The target is a Rop-like protein from Verrucomicrobiota: MDRPAAIAQIREAAKNIALQFMKIHPALPGLNDAETMGDCIKALHEMTVQIEIIKKKVGKLERQDDSTIL

The starting binder is a nanobody, numbered sequentially along its chain: QVQLQESGGGLVQPGGSLRLSCAASGFTSSILYERWYRQAPGEEREFVAFIYIPLSITNYADSVKGRFTISRDNGKNTLYLQMNSLKPEDTAVYFCVANTKGGRESWGQGTQVTVSS

Backbone model:
Amino acid sequence: MDRPAAIAQIREAAKNIALQFMKIHPALPGLNDAETMGDCIKALHEMTVQIEIIKKKVGKLERQDDSTIL
Amino acid sequence: QVQLQESGGGLVQPGGSLRLSCAASGFTSSILYERWYRQAPGEEREFVAFIYIPLSITNYADSVKGRFTISRDNGKNTLYLQMNSLKPEDTAVYFCVANTKGGRESWGQGTQVTVSS
């Protein structure tokens, strides 16, 4: 697998993860426990930050490939 | 406590373009993702597009891919849908939907889009 294909696969996987987060958030009120719901929201936020880092890192690498670094 | 107001609907000929806007107010910092849905007369509401705000990740229904673009101005808390190459089958009431981190969902009242010769 070459680098452009790897970047595309990572981006598609990030989209699929966001889709799963969109399934989790609506279910949280059904737990009927405010402390657990709050803890889950915090955990989801932390995961989102890490996915953002992944997206930024592969984006930086892609831009470096589009230009020459001496 | 999120309120949504759609605008930009109207009558347009096939092949034309429209841009819908959805202004959010209230506790807008709680909004995690936003969507566009549409409903034609006598049909169920149909997913059109979403944006997952923290990651700027977007997705589209197959029927609108390549023609519609979802975007957001985070500074204005305004969601957009750019609709190009419009077809008669795109005729519907278009709704914006905001979903919060706490699992709450808010709907706008909708804006009519009519694509007709």
């Amino acid at each position: 697998m070459d680098r452009p294909a790897a970047i595309a696969q990572i981006r598609e996987a990030a989209k699929n993860i966001a889709l799963q987060f969109m399934k989790i958030h609506p279910a949280l009120p059904g737990l009927n426990d405010a402390e657990t719901m709050g803890d889950c929201i915090k955990a989801l936020h932390e995961m989102t930050v890490q996915i953002e880092i992944i997206k930024k890192k592969v984006g930086k690498l892609e831009r470096q490939d589009d230009s020459t670094i001496l | 406590q999120v309120q949504l107001q759609e605008s930009g609907g109207g009558l347009v000929q096939p092949g034309g373009s429209l841009r819908l806007s959805c202004a959010a107010s209230g506790f807008t910092s709680s909004i995690l993702y936003e969507r566009w849905y549409r409903q034609a007369p006598g049909e169920e509401r149909e997913f059109v597009a979403f944006i997952y705000i923290p990651l700027s990740i977007t997705n589209y229904a197959d029927s609108v891919k390549g023609r519609f673009t979802i975007s957001r101005d985070n500074g204005k808390n305004t969601l957009y849908l750019q609709m190009n190459s419009l077809k008669p089958e795109d005729t519907a009431v278009y709704f914006c939907v905001a979903n919060t981190k706490g699992g709450r969902e808010s709907w706008g009242q909708g804006t009519q889009v009519t694509v007709s010769s």

The site is helical. The binder's CDR2 lies across target Ala14, Lys15, Ala18, Leu19, Phe21 and Met22 and reaches Thr48, Ile51, Glu52 and Lys55, while CDR1 meets Met22 and His25, and CDR3 also touches His25. All structures and outcomes here are computed, and none has been confirmed by experiment.

## Trial 1

The thing to know about Tyr52Asp/Ser56Pro/Gly102Arg is that it greatly weakens the predicted interaction. The binder's Tyr52 packs against target Ala18, Phe21 and Met22 and hydrogen-bonds to Thr48, whereas the other two positions are peripheral. The variant has no reliable pose, but a small, charged aspartate seems a poor match for that greasy patch.

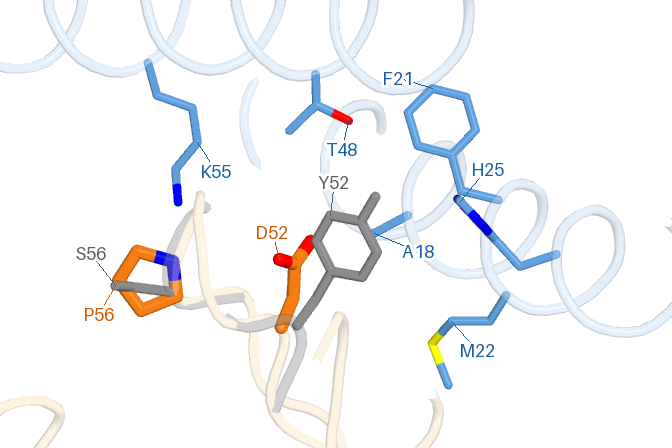
Tyr52Asp/Ser56Pro laid onto the earlier pose near target Phe21, Met22 and Lys55, with old side chains gray, new ones orange and target residues blue. Each close-up shows one of several predicted models, with close polar atoms joined by dashes; the text counts only contacts that most of the models share.

## Trial 2

Next comes Phe50Trp/Gly103Met, whose predicted binding is stronger than that of the starting design. In CDR2, Phe50 covers target Leu19 and Met22; tryptophan keeps both and extends to Lys15 and Ala18. Met103 finds no lasting contact, and the binder's Lys101 loses its backbone hydrogen bond to target His25. The broader ring is the likelier source of the gain, and both changes are carried forward.

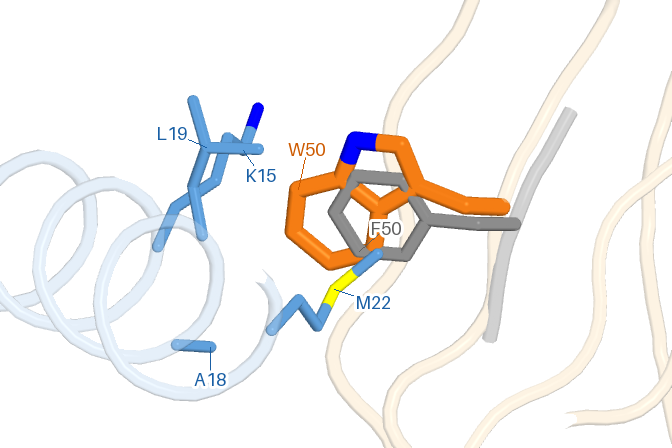
Phe50Trp with target Lys15, Ala18, Leu19 and Met22.

## Trial 3

Per the model, Tyr33Phe/Ser56Ile/Thr58Ile probably impairs recognition severely. CDR1's Tyr33 packs on target Met22 and hydrogen-bonds to its backbone, while Ser56 and Thr58 only graze the target. No convincing pose emerges; I suspect the missing tyrosine hydroxyl, though it is not tested alone.

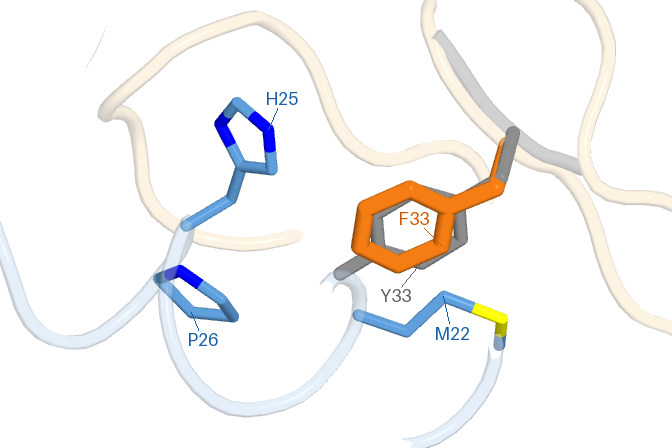
Tyr33Phe with target Met22, His25 and Pro26.

## Trial 4

According to the prediction, Leu32Thr/Tyr52Ser/Gly102Val makes the binder far worse at holding the target. Serine gives up the ring at binder position 52, and threonine shortens the side chain resting on target His25. Gly102 now makes a backbone hydrogen bond to that histidine, which a branched valine could disturb. With the pose unresolved, any of these might be responsible.

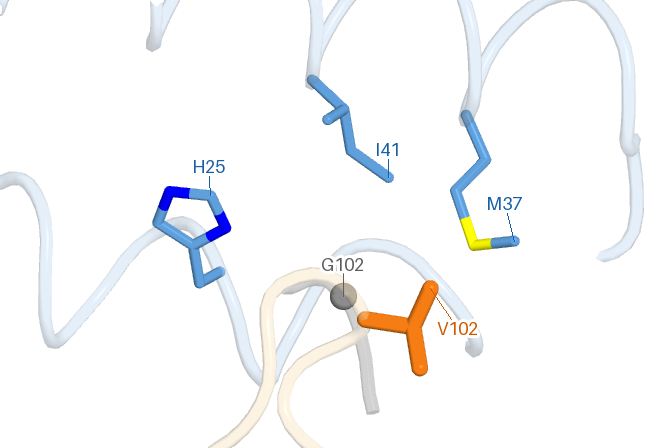
Gly102Val laid onto the earlier pose near target His25, Met37 and Ile41.

## Trial 5

What Leu32His/Arg35Lys/Thr58Ile does is greatly strengthen the predicted interaction. Where the binder's Leu32 simply packs against target His25, histidine both packs and hydrogen-bonds. Binder Tyr52 also gains a hydrogen bond to His25, and Tyr33 picks up target Pro26. Lys35 and Ile58 remain as marginal as their predecessors, so better polar pairing around His25 is the plausible explanation. All three changes stay in the best design so far.

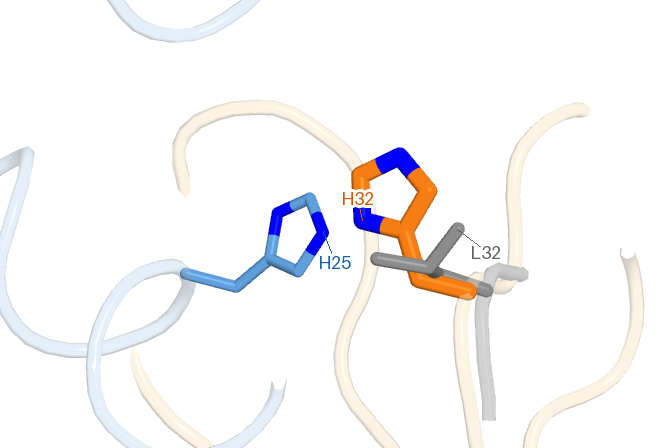
Leu32His with target His25.

## Trial 6

For the Tyr33Arg/Leu55Ile variant, computed binding is far weaker than that of the best design so far, and the model cannot settle on a pose. Arginine replaces a ring lying on target Met22 and Pro26 with a flexible, charged chain. The binder's Leu55 packs against target Thr48, Ile51 and Glu52, with a backbone hydrogen bond to Lys55; isoleucine branches earlier and may fit there less well.

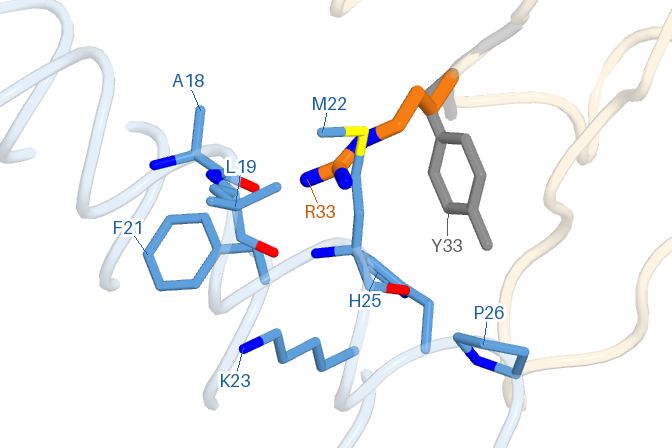
Tyr33Arg laid onto the earlier pose near target Met22, His25 and Pro26.

## Trial 7

In the model, Trp50Phe/Gly102Tyr probably does serious harm to recognition, leaving no dependable pose. Phenylalanine presumably surrenders the tryptophan's reach to target Lys15 and Ala18. The starting design docks with Phe50, however, so tyrosine may add trouble by crowding CDR3 where glycine skims target Pro29, Met37 and Ile41.

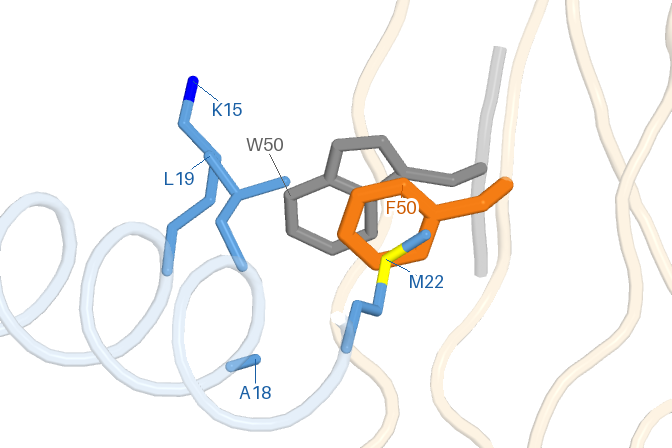
Trp50Phe with target Lys15, Ala18, Leu19 and Met22.

## Trial 8

His32Leu/Leu55Trp/Lys101Arg is predicted to make the binder much worse at holding the target. Trp55 actually touches more than leucine does, adding target Ile17, Ala18 and Phe21 and trading the hydrogen bond to Lys55 for one to the Thr48 backbone. But binder Leu32 scarcely reaches target His25, Tyr52 loses its bond to that histidine, Tyr33 leaves Pro26, and Arg101 only brushes Ile41. Extra packing at one end apparently cannot repay losses at the other.

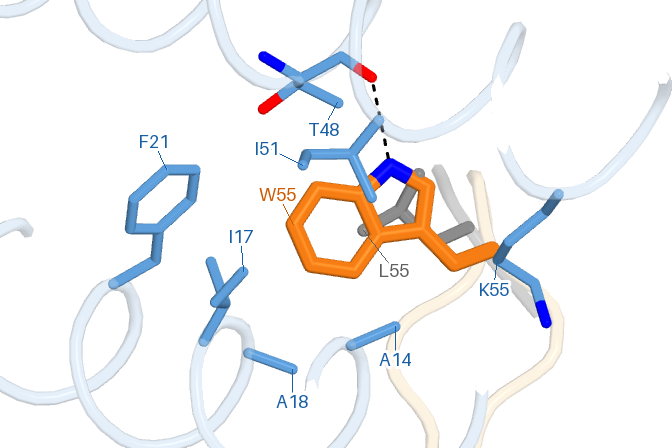
Leu55Trp with target Ile17, Ala18, Phe21, Thr48 and Ile51.

## Trial 9

The point about Tyr52Phe/Gly102Asp is that it sharply weakens the predicted interaction. Phenylalanine keeps the ring but lacks the hydroxyl with which binder Tyr52 can bond to target His25 and Thr48. Aspartate meanwhile brings charge near target Met37 and Ile41. Either could be costly, and there is no trustworthy pose to distinguish them.

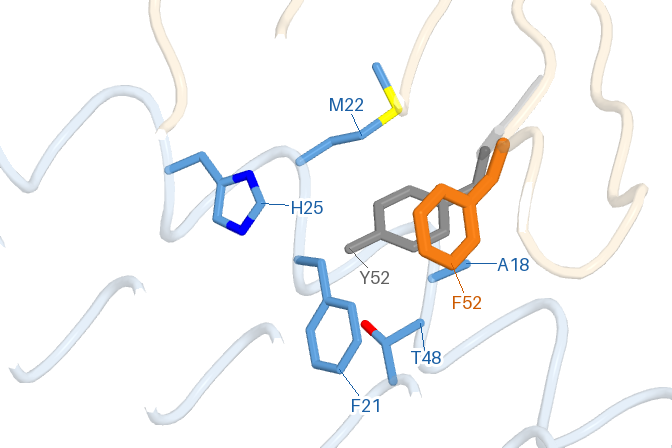
Tyr52Phe with target Phe21, Met22, His25 and Thr48.

## Trial 10

With Tyr33Val/Leu55Val/Met103Val, modelled binding falls far below that of the best design so far, and placement becomes uncertain. Valine offers neither the ring nor the hydroxyl that binder Tyr33 presents to target Met22, and at position 55 it may fall short of target Thr48 and Ile51. Met103 has little contact to lose.

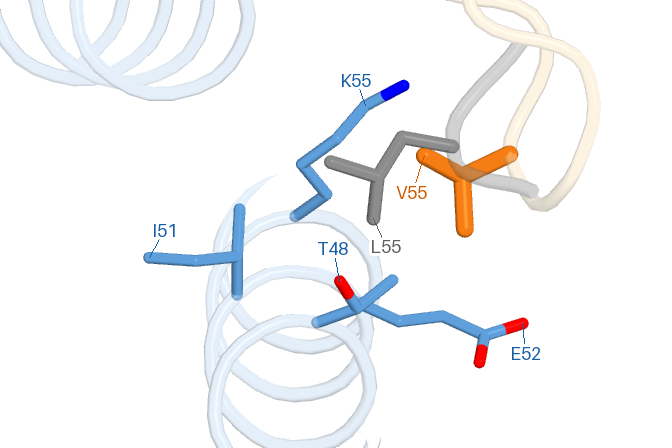
Leu55Val laid onto the earlier pose near target Thr48, Ile51, Glu52 and Lys55.

## Trial 11

The model suggests that Leu55Val/Ile57Val/Arg104Lys strongly impairs recognition. The changes look conservative, but each valine removes a carbon from a CDR2 packing residue, with Ile57 lying against target Ala14, Lys15 and Lys55. Arg104 is only at the fringe. No firm pose results, which hints that CDR2 needs these side chains at full length.

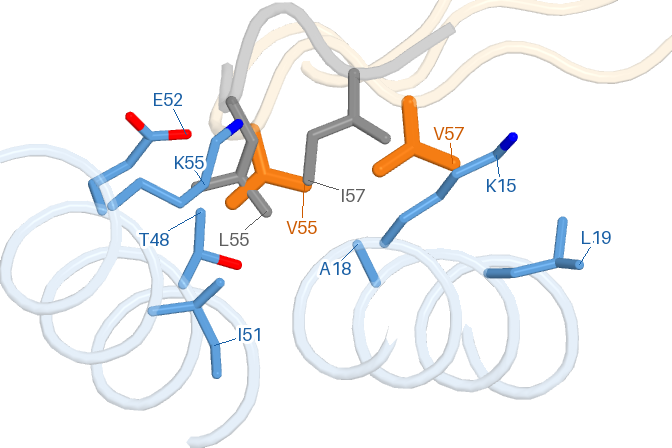
Leu55Val/Ile57Val with target Lys15, Ala18, Thr48, Ile51 and Lys55.

## Trial 12

By the prediction, Leu55Ser/Ile57Asp/Met103Trp leaves the binder far less able to hold the target, with no credible pose. Two hydrophobic CDR2 contacts turn small and polar. Aspartate might seem suited to target Lys15 and Lys55, but isoleucine probably uses their aliphatic stems. Tryptophan also adds bulk near target His25 and Pro26.

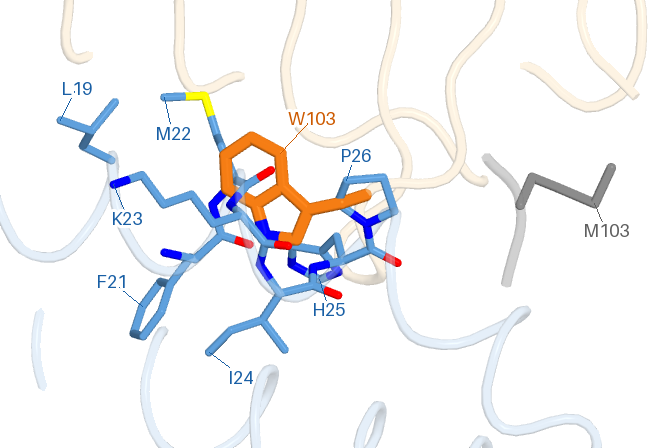
Met103Trp laid onto the earlier pose near target Met22, His25 and Pro26.

## Trial 13

What matters about Ile57Tyr/Gly102Leu/Glu105Val is that it greatly weakens the predicted interaction. The nanobody docks differently: Tyr57 lands on target Gly38, Ile41 and Lys42, Leu102 on Leu19, and Val105 on Glu52, whereas Glu105 rests on Pro26. The larger side chains may not fit the original arrangement.

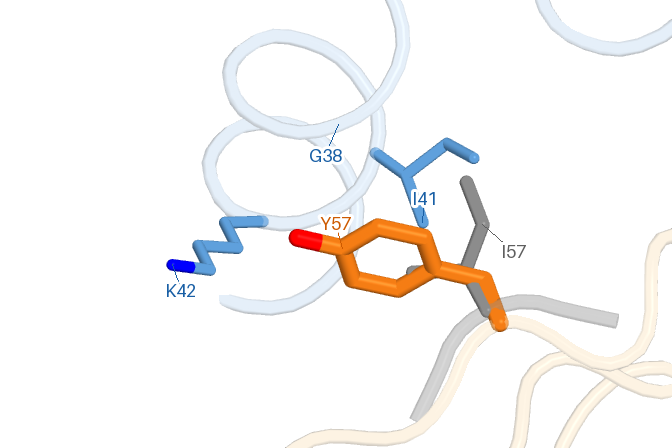
Ile57Tyr with target Gly38, Ile41 and Lys42, the old binder laid onto the new pose.

## Trial 14

The Ser56Glu/Lys101Arg/Gly102Met variant is computed to bind far more weakly than the best design so far. Glu56 still only grazes target Lys55, Met102 finds no stable partner, and position 101 moves from target Ile41 to His45. The binder's His32 loses target His25, and Tyr33 loses its bond to the Met22 backbone. Binder Tyr33 and Thr100 bond to His25 instead, evidently without compensating, so the CDR3 changes may be displacing CDR1.

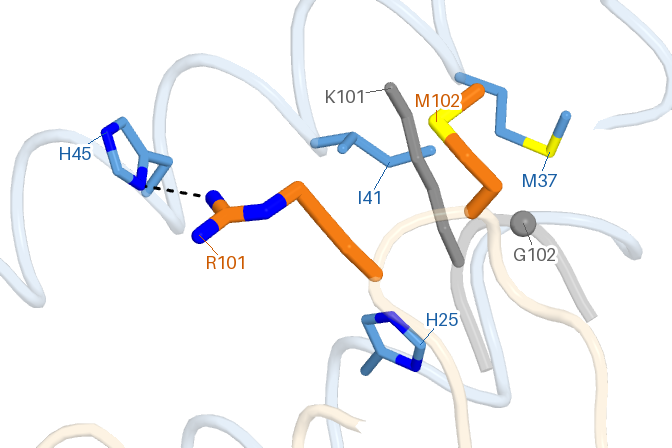
Lys101Arg/Gly102Met with target His25, Met37, Ile41 and His45.

## Trial 15

Per the model, His32Gly/Trp50Phe probably damages recognition badly. Glycine has no side chain to offer target His25, and phenylalanine has less surface for the helix from Lys15 to Met22. No pose is well supported, consistent with weakening two anchors at once.

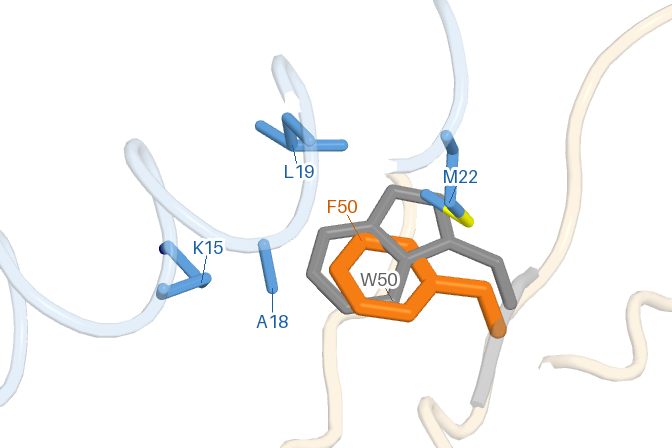
Trp50Phe with target Lys15, Ala18, Leu19 and Met22.

## Trial 16

According to the prediction, Leu55Ala/Ser56Tyr makes the binder much worse at holding the target. Alanine removes most of the side chain that meets target Thr48, Ile51 and Glu52, and tyrosine adds bulk where serine hardly touches Lys55. The pose is undetermined, but the neighboring ring seems no substitute for the leucine.

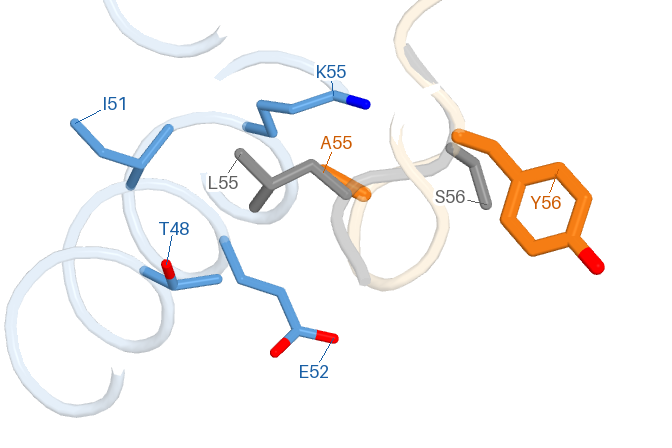
Leu55Ala/Ser56Tyr laid onto the earlier pose near target Thr48, Ile51, Glu52 and Lys55.

## What the target wants

The best design overall comes from trial 5 and carries Leu32His/Arg35Lys/Phe50Trp/Thr58Ile/Gly103Met: QVQLQESGGGLVQPGGSLRLSCAASGFTSSIHYEKWYRQAPGEEREFVAWIYIPLSIINYADSVKGRFTISRDNGKNTLYLQMNSLKPEDTAVYFCVANTKGMRESWGQGTQVTVSS

Its predicted binding is far stronger than at the start, though the modelled interface is only moderately confident.

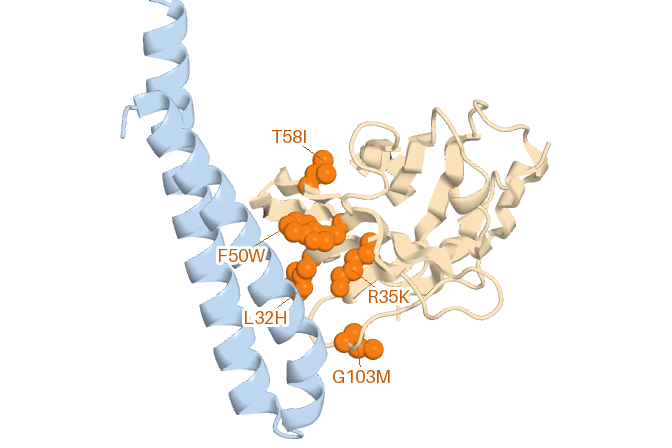
The final complex, target pale blue and binder pale orange, with side chains that differ from the start as orange spheres.

The predictions favor a binder that covers the hydrophobic helical face with aromatic rings and satisfies the polar groups at its edge. That means Trp50 over target Lys15, Ala18, Leu19 and Met22, and His32 paired with target His25. It also means tyrosines at binder positions 33 and 52, which pack around target Met22 while bonding to its backbone and to His25 and Thr48, respectively. Further along CDR2, the models favor the medium-sized aliphatic Leu55 and Ile57, flanked by Pro54 on target Thr48 and Asn59 bonded to target Lys15, two residues that are never varied.

The predictions argue against shrinking or charging the packing residues, removing the tyrosine hydroxyls, enlarging binder positions 55 and 57, or replacing Gly102. Since every trial combines changes, these preferences are inferences from patterns, and no single change is proven by itself.